Designing a minibinder against an Aliikangiella monooxygenase

The target is an antibiotic biosynthesis monooxygenase from Aliikangiella, or possibly one domain of it: MIRVIIERQINDGCFHDYLDLIRRARKQATAIDGFIAGELLHEKSNENHAVIISSWENCESWESWLNSEERKAVMSDMRPLLENDEKITVLESSQLLS

The starting binder is a helical protein of 81 residues: DLFSFIRRNMPDDTRRIYLRLARVLLRRLRRASNPDEAARAVDSFIRNISKRSTADNSRVVARLVARLRRLARRVIRRFRR

The site spans two stretches of the target. One runs from the loop residues N11, D12 and G13 into a helix bearing C14, H16 and D17. The other runs from the helical D77, R79, P80 and L81 into a loop at L82, E83 and N84. The binder meets them with R16, I17, R20, V24, R27 and R28 of its helix 2, and S44, R47, N48, K51 and R52 of its helix 3.

Nothing here has been measured: every structure and every effect on binding comes from computation. Each design makes one or two swaps in the best binder so far, called the incumbent, and is compared with it.

Design 1. R27W with R28Y is predicted to weaken binding greatly. In the incumbent, R27 lies against target H16 and forms a salt bridge with D17, while R28 rests on target G13. Aromatic rings cannot replace that charge pairing and may fit poorly here, but the variant has no reliable structure to check this against. The starting binder stays.

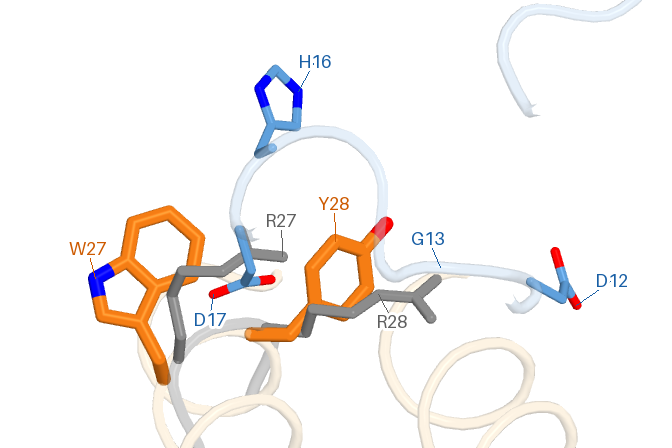
R27W and R28Y laid onto the earlier pose near target G13, H16 and D17, with old side chains gray, new ones orange and target residues blue. The close-ups each come from a single predicted structure, whose polar contacts are dashed; a bond that most other predictions lack is treated as absent in the text.

Design 2. Computed for R16N with N48H: much weaker binding. Binder R16 pairs with target D77 and hydrogen-bonds to S76, while binder N48 touches target N11 and bonds to the backbone of D12. Asparagine at 16 probably lacks the reach, and certainly the charge, of arginine. The complex is too uncertain to separate the two effects, and both swaps are dropped.

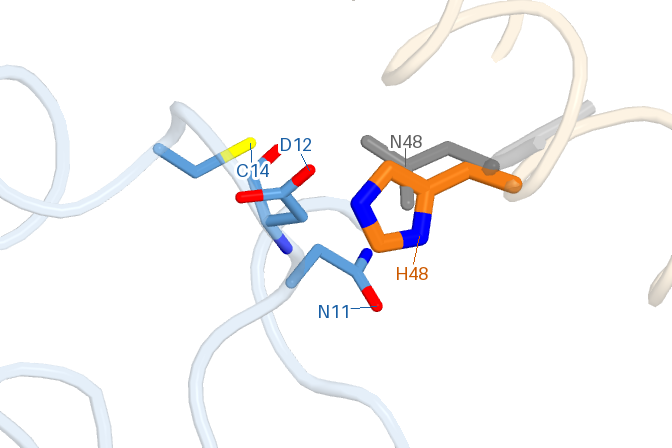
N48H laid onto the earlier pose near target N11, D12 and C14.

Design 3. If the binder undergoes R20A and K51F, the complex is expected to form far less readily. R20 lies across target D77, P80 and L81, holding D77 by a salt bridge and a backbone hydrogen bond. K51 bonds to target N11 and pairs with E83. Alanine gives up most of a side chain and phenylalanine has no polar tip, so either could explain why no dependable pose emerges. Neither is kept.

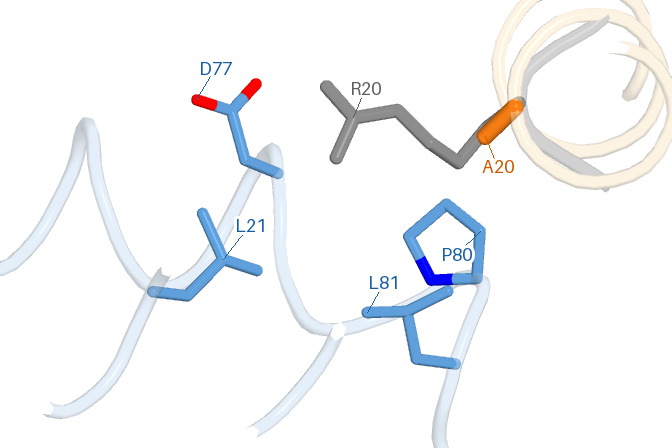
R20A laid onto the earlier pose near target L21, D77, P80 and L81.

Design 4. For R28E with K51E, predicted binding is far lower, and the binder's placement is unclear. R28 sits against target G13, not far from the acidic D12 and D17, and K51 pairs with target E83. Reversing both charges plausibly turns attraction into repulsion. The incumbent stands.

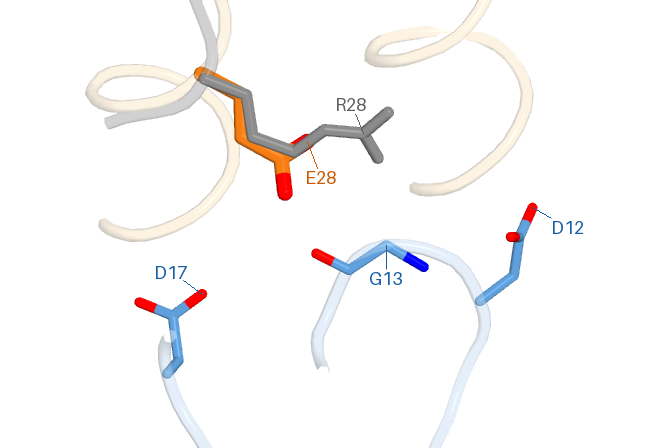
R28E laid onto the earlier pose near target D12, G13 and D17.

Design 5. Upon I17W and S44H, the modelled complex forms much less readily. I17 makes a nonpolar contact with target P80, and the small S44 hydrogen-bonds to target D12. Both replacements add rigid bulk where the chains already touch. Crowding is possible, though no trustworthy structure shows it, and the pair is discarded.

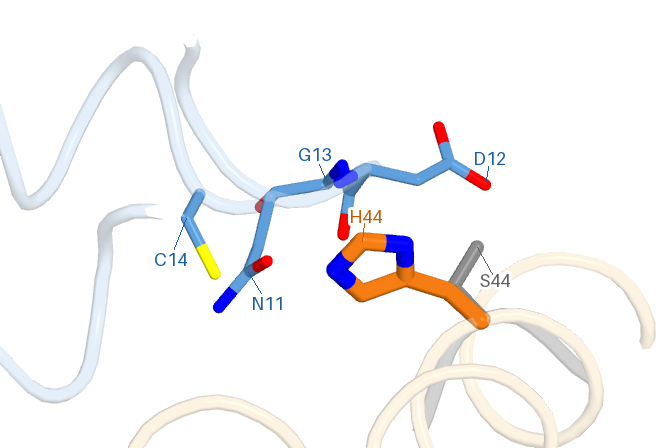
S44H laid onto the earlier pose near target N11, D12, G13 and C14.

Design 6. R28N with R52F improves predicted binding. Where R28 only leaned on target G13, N28 hydrogen-bonds to its backbone. R52 bonded to the backbone of target R79 and L82, but brought its positive charge close to that of R79. F52 removes this likely repulsion and lays a ring against target P80. Binder R27 also gains a salt bridge to target D20, and binder R31 reaches target H16. The swaps share the credit, and this design becomes the incumbent.

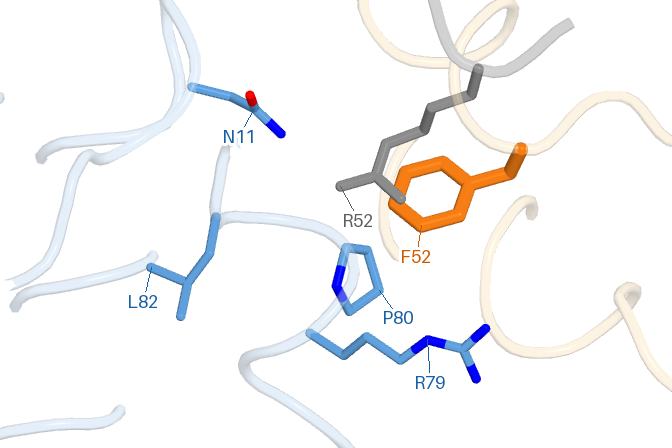
R52F near target N11, R79, P80 and L82.

Design 7. Computed for I17Q with R20H: far weaker binding, with no credible pose. Both original side chains cover target P80, and R20 also touches L81 and pairs with D77. Polar replacements probably make a poorer cover for the proline ring, and histidine is unlikely to keep the salt bridge. Both are dropped.

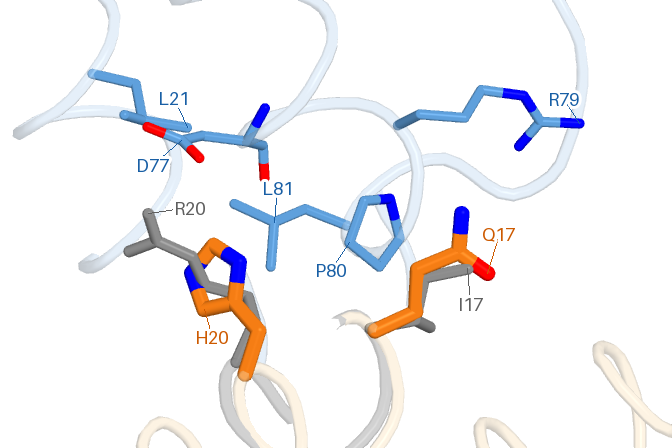
I17Q and R20H near target L21, D77, R79, P80 and L81.

Design 8. With L21Q and F52V, the complex is expected to form far less readily. Binder L21 and F52 close on target P80 from different helices. Making one polar and the other smaller may undo that nonpolar cluster, although the new geometry cannot be trusted. The incumbent stays.

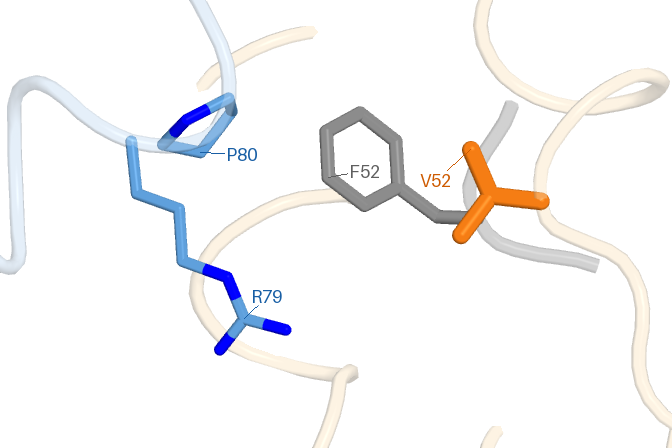
F52V laid onto the earlier pose near target R79 and P80.

Design 9. For R27Y with R47H, predicted binding is much lower. R27 touches target H16 and pairs with D17 and D20, while R47 pairs with target D12. No pose is well supported, but losing positive charge opposite these acids is a reasonable explanation, as in design 1. Neither swap is kept.

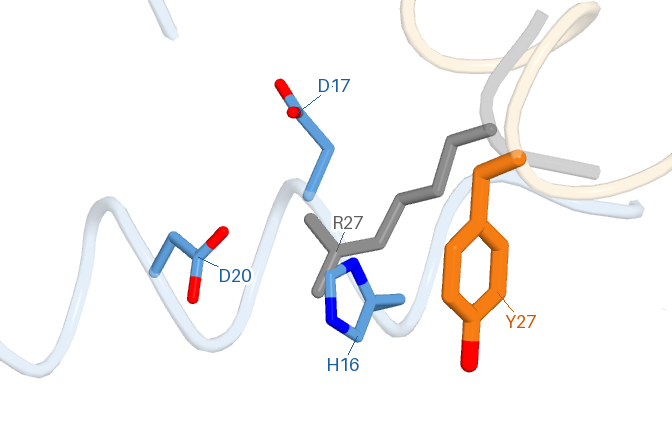
R27Y near target H16, D17 and D20.

Design 10. Upon S44N and N48Y, the modelled complex forms more readily. N44 keeps serine's hydrogen bond to target D12. Y48 retains the contact with target N11 and the bond to the D12 backbone, and its ring now reaches C14, which may be the useful addition. Binder R20 also gains contacts with target L21 and the D77 backbone. The design advances despite losing the links from binder R47 to target D12, K51 to N11 and R31 to H16, and it is the new incumbent.

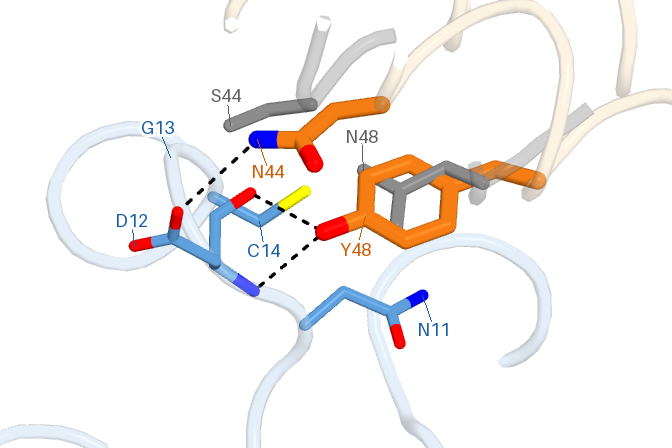
S44N and N48Y near target N11, D12, G13 and C14.

Design 11. I17V with N44S is predicted to weaken binding. V17 still meets target P80, but with one carbon fewer. The restored S44 now only grazes target D12, and binder R20 loses touch with target L21. Either shortened side chain might loosen the fit, so I17 and N44 remain.

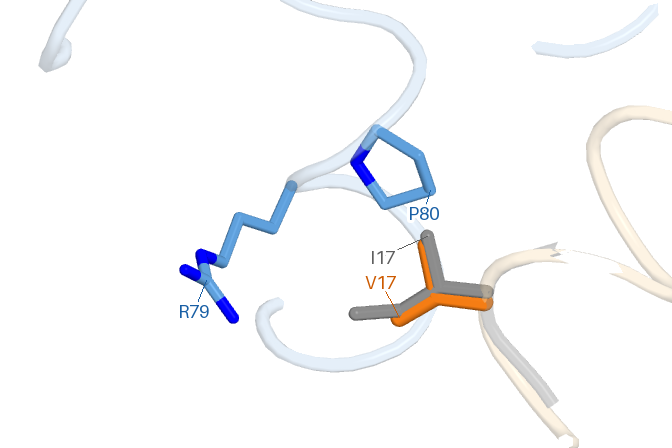
I17V near target R79 and P80.

Design 12. Computed for L21Y alone: much weaker binding. Binder L21 rests against target P80, and with tyrosine there the binder cannot be placed with confidence. The larger, hydroxyl-bearing ring probably does not fit the space. Together with design 8, this suggests a need for a medium-sized nonpolar side chain, and leucine stays.

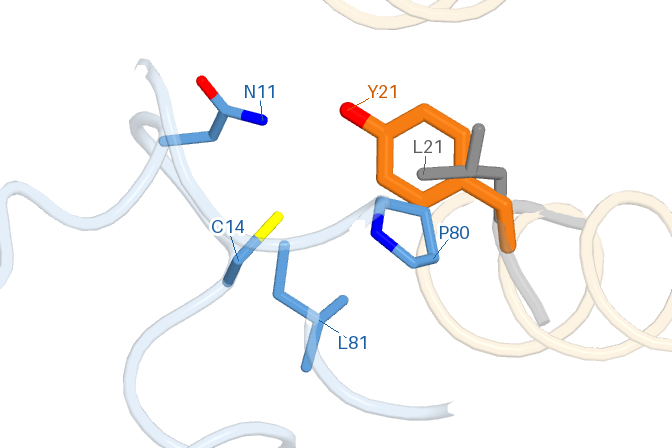
Binder L21Y laid onto the earlier pose near target N11, C14, P80 and L81.

Design 13. If the binder undergoes I17G, the complex is expected to form less readily. Glycine has almost no contact with target P80, and the links from binder R27 to target D20 and from N44 to D12 disappear too. This single swap shows that isoleucine contributes in the model, probably by covering the proline and perhaps by steadying the helix. I17 is retained.

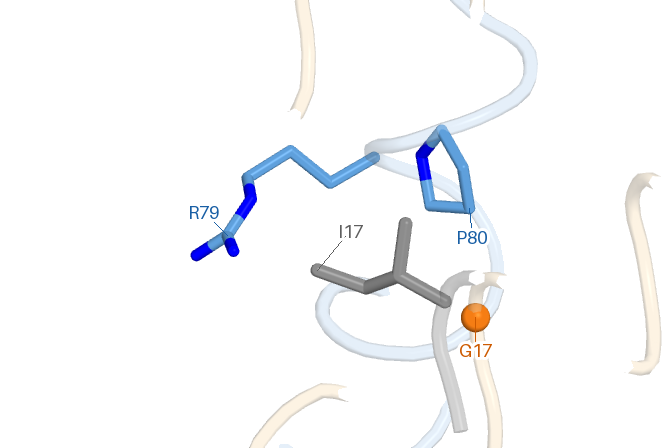
I17G near target R79 and P80.

Design 14. For R20F with N44H, predicted binding is far lower. Binder R20 spans target L21, D77, P80 and L81 and pairs with D77, though it lies near the like charge of target R24. N44 bonds to target D12. Rings may be awkward at either position, but without a reliable structure the cause stays open. The incumbent holds.

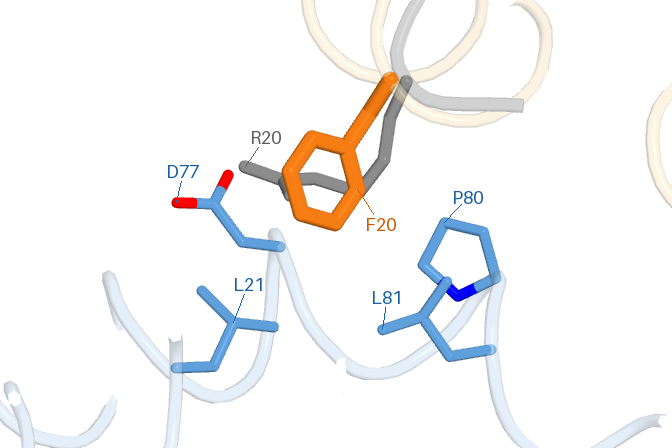
R20F near target L21, D77, P80 and L81.

Design 15. Upon R20I alone, the modelled complex forms more readily. Isoleucine keeps contact with target D77 and P80, giving up the polar bonds to D77 and the reach to L21 and L81. It also removes the charge near target R24, and binder R27 gains a hydrogen bond to target H16. The salt bridge at position 20 is therefore dispensable. Compact nonpolar bulk seems to suit this spot, which alanine, histidine and phenylalanine may not have supplied, though each came with a second swap. This is now the incumbent.

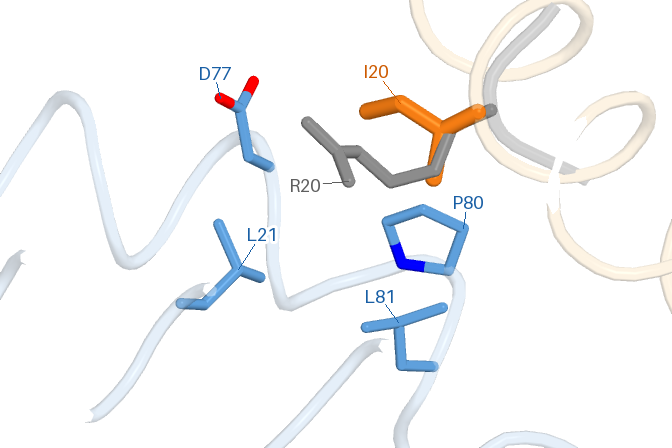
R20I near target L21, D77, P80 and L81.

Design 16. V24T with F52L greatly weakens predicted binding. T24 keeps valine's contacts with target C14 and D17 and adds a hydrogen bond to D17. L52 still meets target P80 but loses the ring's contact with R79. Binder F45 gains target C14, while R27 loses its bonds to target H16 and D20, and N44 its bond to D12. As in design 8, shrinking F52 is a suspect, but it is not isolated. Both swaps are dropped.

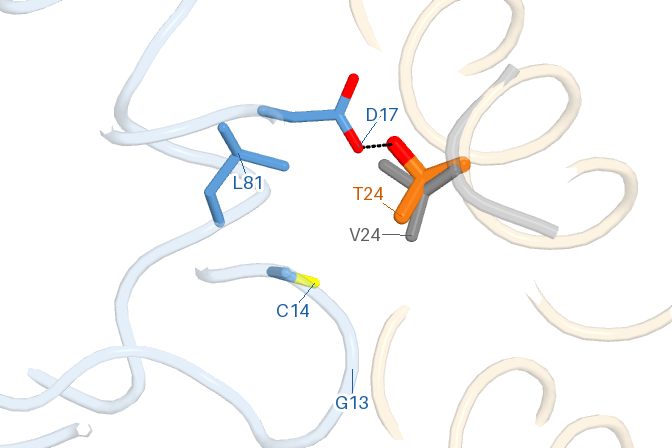
V24T near target G13, C14, D17 and L81.

Design 17. Computed for V24N with N44R: essentially unaltered binding. N24 keeps valine's contacts and adds hydrogen bonds to target D17 and the G13 backbone. R44 lies along target D12 and bonds to its backbone. Binder I20 reaches target L81, and R31 replaces R27 in bonding to target H16. The extra hydrogen bonds may only repay the cost of taking polar groups out of water. The incumbent stays.

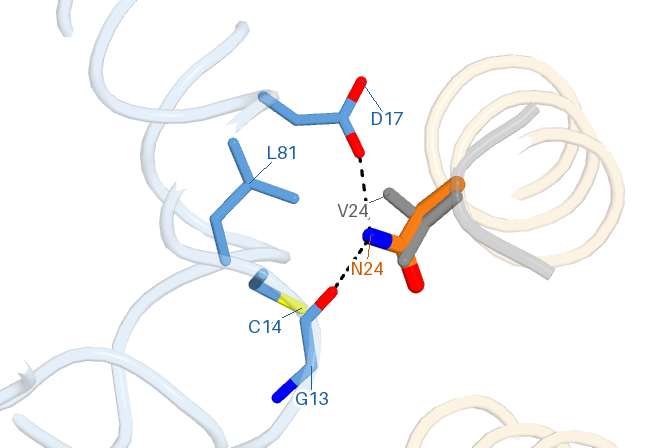
V24N near target G13, C14, D17 and L81.

Design 18. With T14D, the complex is expected to form about as readily as before. Binder position 14 is in a loop, and neither side chain makes a lasting contact with the target. The added charge apparently has little to act on, and the swap is not carried forward.

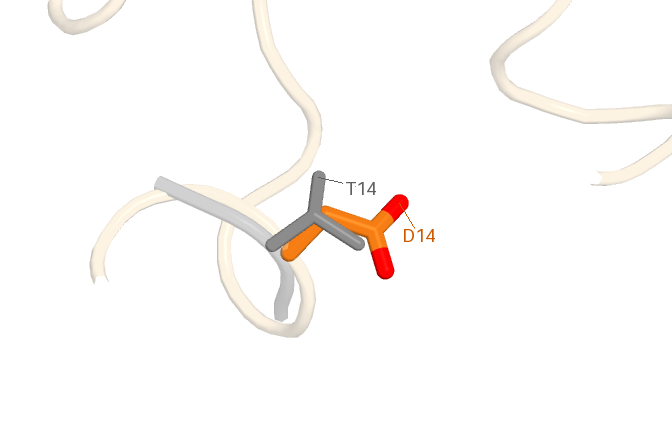
T14D, with no target residue close enough to draw.

Design 19. For R31Y with L68F, predicted binding is higher. Neither position, in helix 2 and helix 4 respectively, touches the target steadily before or after. Binder F45 gains contact with target C14, while Y48 loses it and R27 loses its salt bridge to target D20. These contacts do not explain the gain, which might come from a small adjustment of the binder's fold. Both swaps are kept.

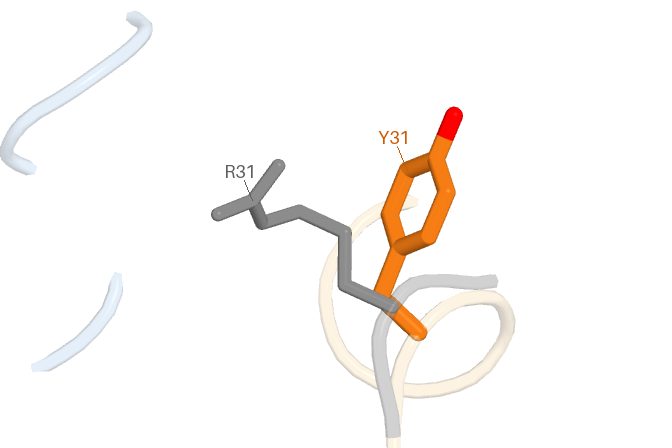
R31Y, with no target residue close enough to draw.

Design 19 is the best overall, carrying R20I, R28N, R31Y, S44N, N48Y, R52F and L68F. Its interface is modelled with confidence, and its predicted binding is far better than that of the start. Its sequence is: DLFSFIRRNMPDDTRRIYLILARVLLRNLRYASNPDEAARAVDNFIRYISKFSTADNSRVVARLVARFRRLARRVIRRFRR

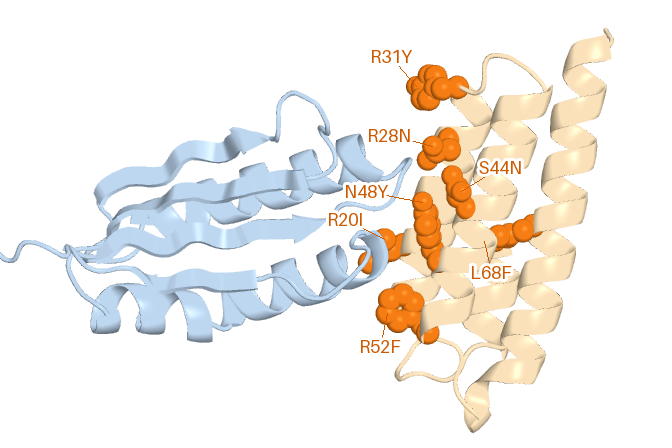
The whole final complex, with the target pale blue, the binder pale orange and side chains that differ from the start as orange spheres.

For this target, the predictions favor a nonpolar cluster around its P80, built from binder I17, I20, L21 and F52. Positions 17, 20 and 21 suit medium-sized aliphatic side chains, as single swaps at each suggest. Position 52 appears to prefer an aromatic ring, which also lies along target R79. At the other stretch, binder V24 and F45 cover target C14, the short amide of N28 bonds to the backbone of target G13, and Y48 lies against target N11 while bonding to the D12 backbone.

Around these contacts, the favored designs keep binder R16 opposite target D77, R27 opposite D17, and K51 at the backbone of target L82 and E83, although none of these was varied alone. Position 44 seems to tolerate asparagine or arginine, and Y31 and F68 help as a pair without steady contact.

The predictions argue against tyrosine at binder position 21 and glycine at 17. On the weaker evidence of paired swaps, they also discourage aromatics at 27, acids at 28 and 51, and smaller side chains at 52. Additional hydrogen bonds and salt bridges are no guarantee of better predicted binding, and positive charge close to the target's R24 or R79 appears better replaced by a well-fitting nonpolar group.